Mutating a nanobody against a Cannabis sativa UspA domain protein

The target, a UspA domain-containing protein from Cannabis sativa: MATAEKPVMVLGFDHGEQSDYALEWTLDHFFVPFAPNFPFQLVIVHAIHISHPFIKQLGPAVAKERAFEMSAERVLDKTQQIFVTKSVKDVVVEVIEGEAHNVLCQTVEKHHASMLVVGNNGYGYGAIKRLFWRGVSDYCAQHAKCSVMTVKKPKIKRS

The starting nanobody, numbered sequentially along its chain: QVQLAESGGGLVQPGGSLRLSCSASGGNGLLESSGWYRQAPGKQRELVASIKWYRADYTNYADSVKGRFTISRDNVEKRVYLEMNNLKPEDTAVYYCNAETLTDEYWGQGTQVTVSS

Modelled complex:
């Protein structure tokens, strides 16, 4: 086969240190060492929901659609910053309204992804407030139709 | 630098359909938005439809094409499409694809659409 089609890796991305770490770790181990012939097409997925802490902290004066735009812009800025720093290409970003566990699994199915990457401590979506990050990763490990990798930021490294 | 290439133009009878495609290649930044613009002879270029790359349901249409034209995109293949149905002679123009990153704007060379009997 002479096509340039690559397997797709989906990575769940959210606001916060766990998502930043998961993306950087993934690029450092699965992309940077293989440059310029990257082994995956990376699809970064940010699930947005009205209950998200980033949206709530903007306050009631900010209209819902503007708040969603602000969340997406922050994700785009952050991800582009990381890609430029690491000189990685063949990456796209998708922002999808919905609960994180559903959005991630549906995106895996849409792209026939080979792998789903999630951080260990992402923001919760919907009514789940306790252990949000564990709920999303556990759900994805049970329901996604591909291999699932959870990337954990070490908590002790900052001594 | 992003390079854009349009295809799918041509001659069609009134009431007919065409599908324009635009491929994006190159560039160092994430694409934010793309759109289709058109320019008839002697007229100014006008927006036909636009879409956000990062969010497929964020679309915008000129009033003159609502209900007849549909914009879509494939973020992985880096293609944007314009499905044009129920075409009218007034839709005759050169159609241009554009793409925007957070900092820059790029344009294709255009593809001719002609609607006549």
């Amino acid at each position: 086969m002479a096509t340039a089609e690559k397997p797709v890796m989906v990575l769940g991305f959210d606001h916060g240190e766990q998502s930043d770490y998961a993306l950087e770790w993934t690029l450092d181990h699965f992309f940077v060492p293989f440059a310029p012939n990257f082994p995956f097409q990376l699809v970064i997925v940010h699930a947005i929901h009205i209950s998200h802490p980033f949206i709530k902290q903007l306050g009631p004066a900010v209209a819902k659609e503007r708040a969603f735009e602000m969340s997406a812009e922050r994700v785009l800025d952050k991800t582009q910053q990381i890609f430029v720093t690491k000189s990685v290409k063949d990456v796209v970003v998708e922002v999808i309204e919905g609960e994180a566990h559903n959005v991630l699994c549906q995106t895996v199915e849409k792209h026939h992804a080979s792998m789903l990457v999630v951080g260990n401590n992402g923001y919760g979506y919907g009514a789940i407030k306790r252990l949000f990050w564990r709920g999303v990763s556990d759900y994805c490990a049970q329901h996604a139709k591909c291999s699932v990798m959870t990337v954990k930021k070490p908590k002790i490294k900052r001594s | 630098q992003v390079q854009l290439a349009e295809s799918g133009g041509g001659l069609v009878q009134p009431g007919g359909s065409l599908r324009l495609s635009c491929s994006a290649s190159g560039g160092n930044g994430l694409l934010e938005s793309s759109g289709w613009y058109r320019q008839a002879p002697g007229k100014q270029r006008e927006l036909v439809a636009s879409i956000k790359w990062y969010r497929a349901d964020y679309t915008n249409y000129a009033d003159s094409v609502k209900g007849r034209f549909t914009i879509s995109r494939d973020n992985v293949e880096k293609r944007v499409y314009l499905e044009m149905n129920n075409l009218k002679p007034e839709d005759t123009a050169v159609y241009y694809c554009n793409a925007e990153t957070l900092t820059d704007e790029y344009w294709g060379q255009g593809t001719q659409v002609t609607v006549s009997s």

All structures and outcomes here were computed, and none was checked by experiment.

The first step put lysine in place of Glu32 in the binder's CDR1, and the modeled complex suggested tighter binding. The glutamate had made no steady contact, whereas the lysine formed a salt bridge with the target's Glu73, so the gain plausibly came from complementing an acidic helix. The binder's Lys52 and Tyr54 also engaged target Glu69, although salt bridges to target Glu94 and Glu97 were lost. This variant became the current lead.

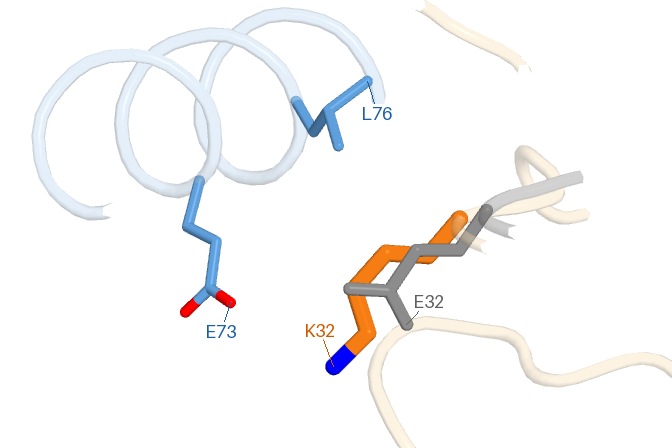
Lysine in place of Glu32 near Glu73 and Leu76, with the old side chain gray, the new one orange and target residues blue. Only one of the repeated predictions is pictured each time, with dashes for its possible hydrogen bonds; a bond that most other predictions lack is treated as absent in the text.

Next came valine in place of Gly29 in CDR1, proline in place of Ala56 in CDR2 and arginine in place of Glu100 in CDR3. Predicted binding went up against the current lead. Val29 packed against target Gln80, which glycine had only grazed, and Pro56 gave its position a contact with target Glu94. Position 100 had no steady partner before or after. Added packing may have helped, but no single mutation could take the credit. All three were carried forward.

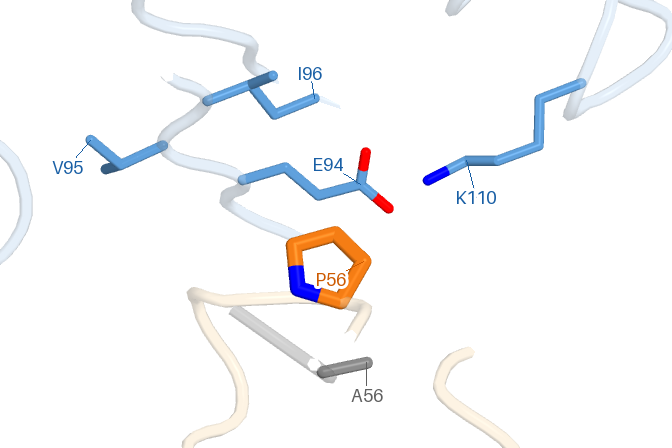
Proline in place of Ala56, with target Glu94, Val95, Ile96 and Lys110.

With glutamate in place of Leu30, phenylalanine in place of Tyr54 and arginine in place of Pro56, the binder seemed, in the model, to bind far less strongly than the current lead. No reliable pose emerged. Leu30 had rested against the target's Leu76, Gln80, Phe83 and Val93, a largely greasy patch where a charge would probably be costly. Tyr54's hydrogen bond to target Glu69 and Pro56's packing were also at stake, so the cause stayed uncertain.

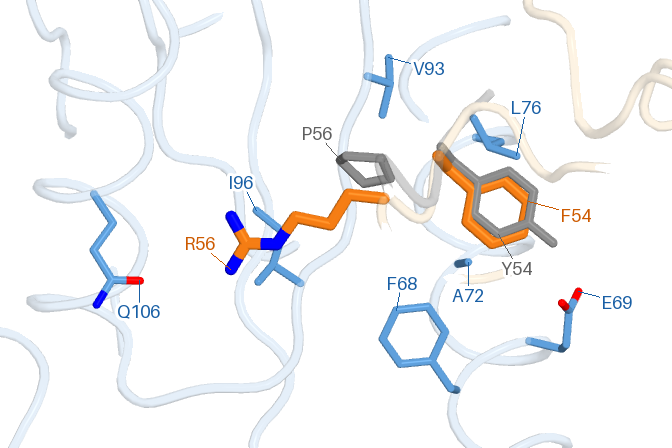
Phenylalanine in place of Tyr54 and arginine in place of Pro56, with target residues including Phe68, Glu69, Ala72 and Leu76.

The next step combined glutamate in place of Lys32, alanine in place of Pro56 and serine in place of Thr103. The predicted interface was worse than the current lead's. Glu32 set a like charge beside target Glu73, Ala56 gave up the contact with target Glu94, and position 103 still had no steady partner. The charge reversal was a likely contributor, since the first step had tested that swap alone in the opposite direction.

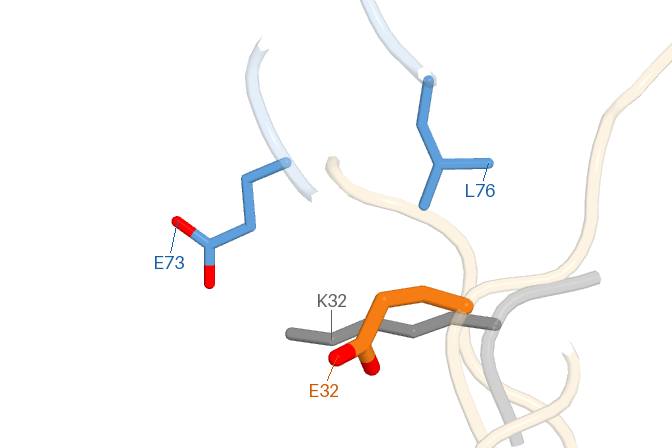
Glutamate in place of Lys32, with target Glu73 and Leu76.

Once phenylalanine was introduced in place of Leu102 in CDR3, the nanobody became a weaker binder in the prediction. Leucine had lain against the target's Glu73, Leu76 and Asp77. The ring kept the first two but lost Asp77, and the binder's Lys32 stopped packing against Glu73. A larger, flatter side chain apparently fitted this stretch of helix less well.

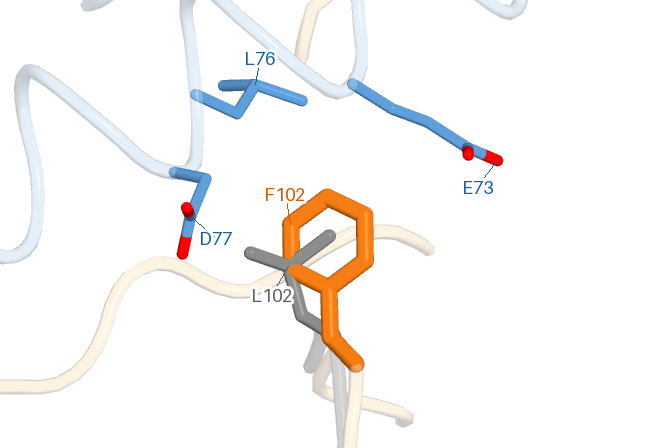
Phenylalanine in place of Leu102, with target Glu73, Leu76 and Asp77.

The binder with tyrosine in place of Lys32 was expected to bind much less avidly than the current lead. The model could not place it with confidence. Tyrosine cannot make the salt bridge to target Glu73, but lost charge seemed an incomplete explanation, because even glutamate had allowed a pose. The ring's bulk may also have mattered.

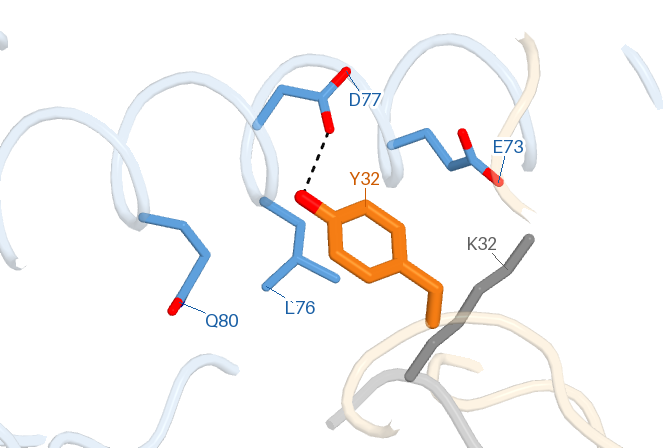
Tyrosine in place of Lys32, with target Glu73, Leu76, Asp77 and Gln80.

The modeled complex suggested that aspartate in place of Thr103 in CDR3 left binding about the same. Neither side chain touched the target steadily, which probably explained why the extra charge mattered so little. The current lead kept its threonine.

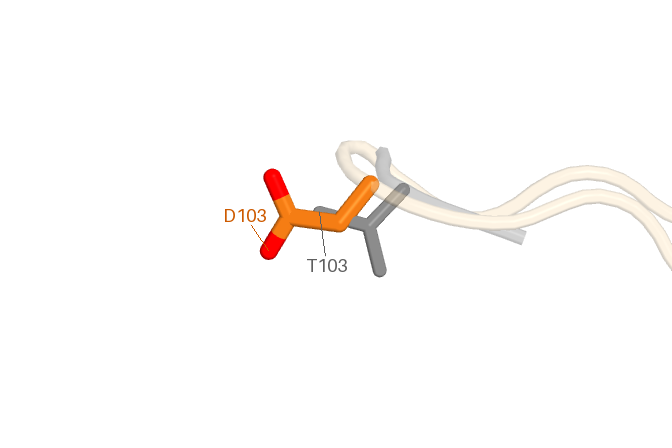
Aspartate in place of Thr103, with no target residue close enough to draw.

Phenylalanine in place of Tyr54, this time alone, brought predicted binding down. The CDR2 residue still packed against the target's Ala72, Leu76 and Val95 and kept its backbone hydrogen bond to Val95. Without the hydroxyl, however, it lost its hydrogen bond to target Glu69, along with packing on Glu69 and Phe68. The ring appeared to serve the hydrophobic surface while the hydroxyl tied it to the acidic edge.

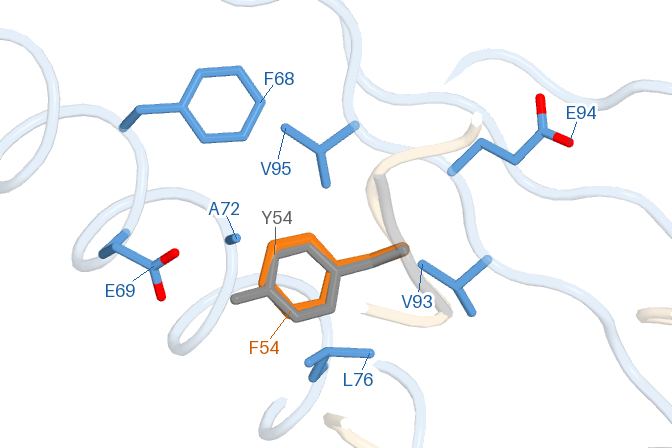
Phenylalanine in place of Tyr54, with target residues including Phe68, Glu69, Ala72, Leu76 and Val95.

A variant with arginine in place of Asn28, histidine in place of Lys32 and leucine in place of Arg55 seemed to bind far less strongly in the prediction. It had no dependable pose. In the current lead, Asn28 hydrogen-bonded to the backbone of target Val88, Lys32 paired with target Glu73, and Arg55 paired with target Glu65 and Glu69. Leucine and a mostly neutral histidine would be poor substitutes in those salt bridges, though no mutation was isolated.

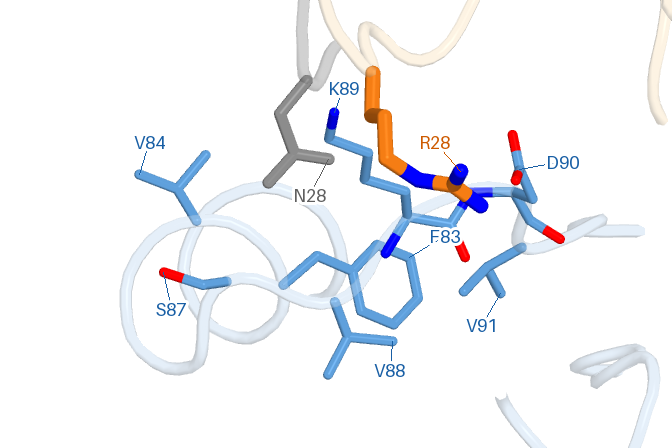
Arginine in place of Asn28, laid onto the earlier design's pose, with target residues including Phe83, Val84, Val88 and Lys89.

Another step brought histidine in place of Val29, isoleucine in place of Trp53 and leucine in place of Pro56. The computed interface was much worse than the current lead's. His29 lost the packing on target Gln80 and Leu56 lost that on target Glu94, while position 53 only brushed target Val93 either way. The binder's Tyr54 also stopped packing on target Glu69. A reshaped CDR2 was one possible cause, but these modest changes did not establish it.

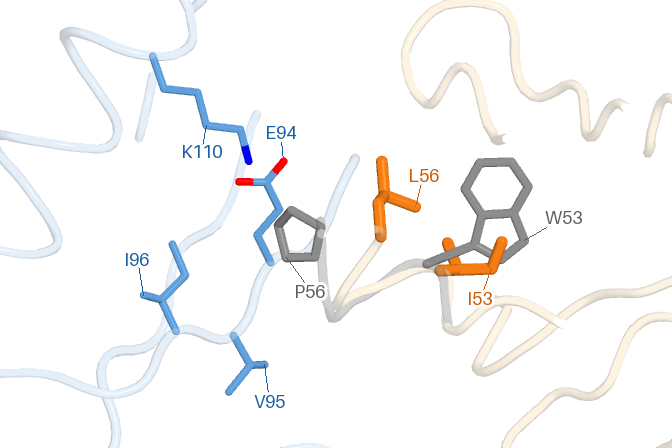
Leucine in place of Pro56 and isoleucine in place of Trp53, with target Glu94, Val95, Ile96 and Lys110.

Once tyrosine was introduced in place of Val29, the nanobody became a tighter binder in the model. Its own contacts did not explain this, since tyrosine only skimmed target Gln80, where valine had packed. The neighboring Asn28 gained packing on target Phe83, so the benefit may have come indirectly through the set of CDR1. This variant became the current lead.

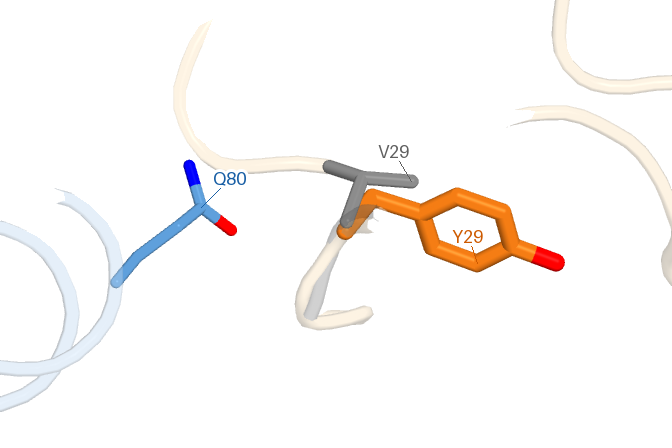
Tyrosine in place of Val29, with target Gln80.

The binder with alanine in place of Ser34 in CDR1 was predicted to bind much less avidly than the current lead. Neither residue contacted the target steadily, yet the binder's Tyr54 lost packing on target Glu69 and its Pro56 lost target Glu94. The serine may have supported the loops from within the nanobody, though the contacts alone did not account for so large a drop.

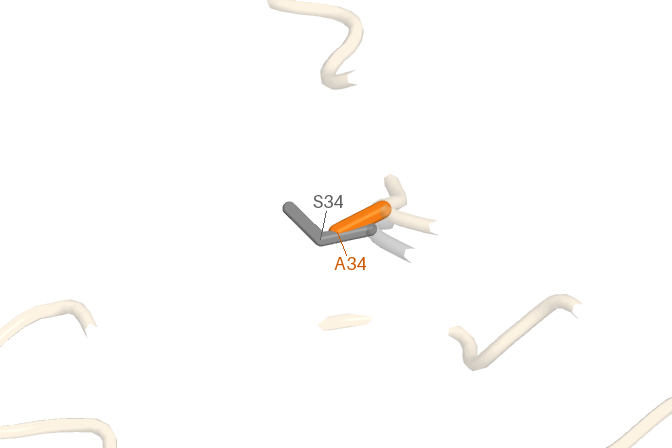
Alanine in place of Ser34, with no target residue near enough to show.

Aspartate in place of Thr103 was then tried on the lead carrying Tyr29, and the modeled complex suggested essentially unchanged binding. Once more the position had no steady target contact, and the mutation was not kept.

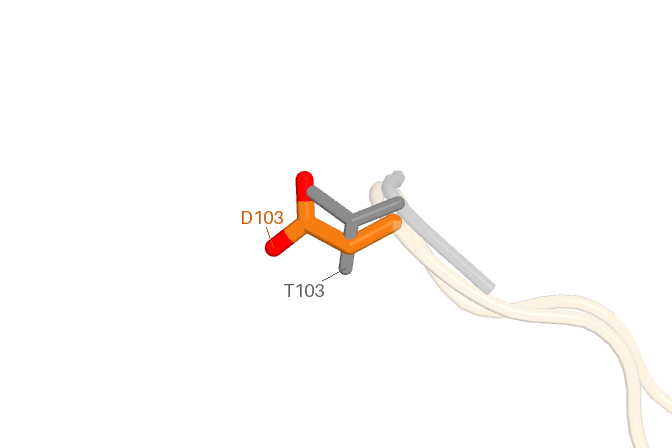
Aspartate in place of Thr103, again with no target residue close enough to draw.

Arginine in place of Leu30 sent predicted binding sharply down. Arginine still packed on the target's Leu76, Phe83 and Val93, and even added hydrogen bonds to Thr79 and the Leu76 backbone. But the binder's Asn28 lost its contacts with target Phe83, Val88 and Lys89. Fitting a long, charged side chain into this hydrophobic patch may have displaced the adjoining loop, at a cost the new bonds did not repay.

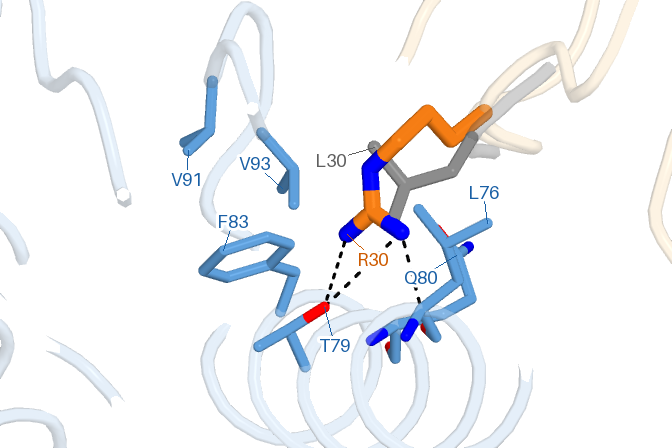
Arginine in place of Leu30, with target residues including Leu76, Thr79, Phe83 and Val93.

With serine in place of Leu30, asparagine in place of Lys52 and tyrosine in place of Trp53, modeled binding seemed far weaker than the current lead's. No convincing complex was found. Serine offers little to cover the hydrophobic patch, and asparagine cannot reproduce Lys52's salt bridge to target Glu69, while Trp53 had hardly touched the target. Either of the first two losses could have mattered.

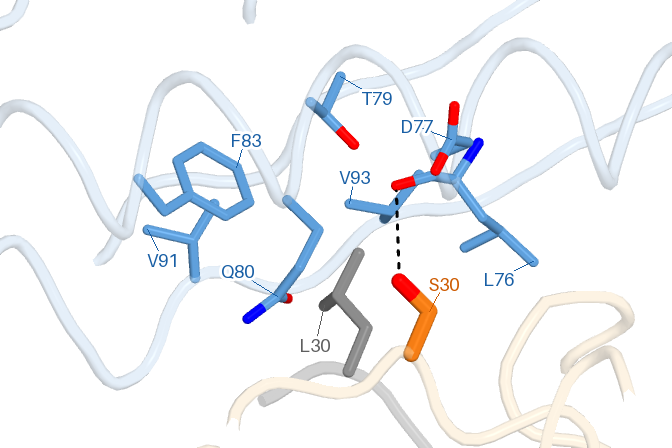
Serine in place of Leu30, with target residues including Leu76, Gln80, Phe83 and Val93.

The best design overall carried Tyr29, Lys32, Pro56 and Arg100. Its predicted binding was far better than the starting nanobody's, and its interface was modeled with confidence.

Its sequence: QVQLAESGGGLVQPGGSLRLSCSASGGNYLLKSSGWYRQAPGKQRELVASIKWYRPDYTNYADSVKGRFTISRDNVEKRVYLEMNNLKPEDTAVYYCNARTLTDEYWGQGTQVTVSS

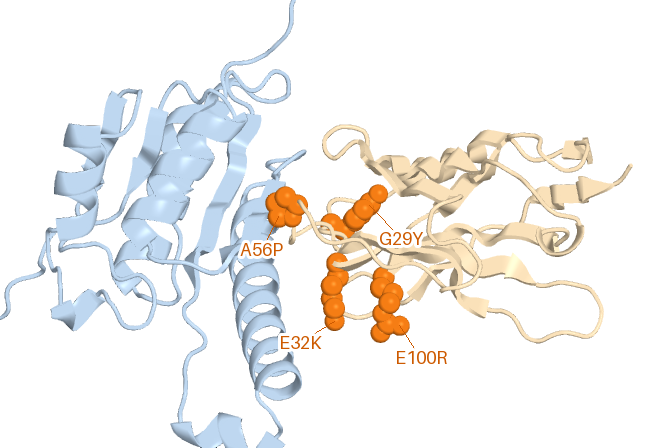
The whole final complex, with the target pale blue, the binder pale orange and side chains that differ from the start as orange spheres.

For this target, the predictions favored hydrophobic packing flanked by positive charge. Leucine at binder position 30 covered the target's Leu76, Phe83 and Val93, and leucine at 102 suited the helix at Leu76 and Asp77. Tyrosine at 54 supplied both a ring for packing and a hydroxyl for target Glu69, while its backbone bonded to target Val95. The binder's Lys32, Lys52 and Arg55 matched the target's acidic Glu73, Glu69 and Glu65. Around them, the binder's Asn28 held the target's Val88 loop and Pro56 rested on target Glu94, though neither was tested alone.

The predictions also favored tyrosine at binder position 29 and serine at 34 despite little direct contact, and were indifferent to aspartate at 103. They argued against charged or small polar residues at 30, acidic or aromatic ones at 32, and phenylalanine at 54 or 102.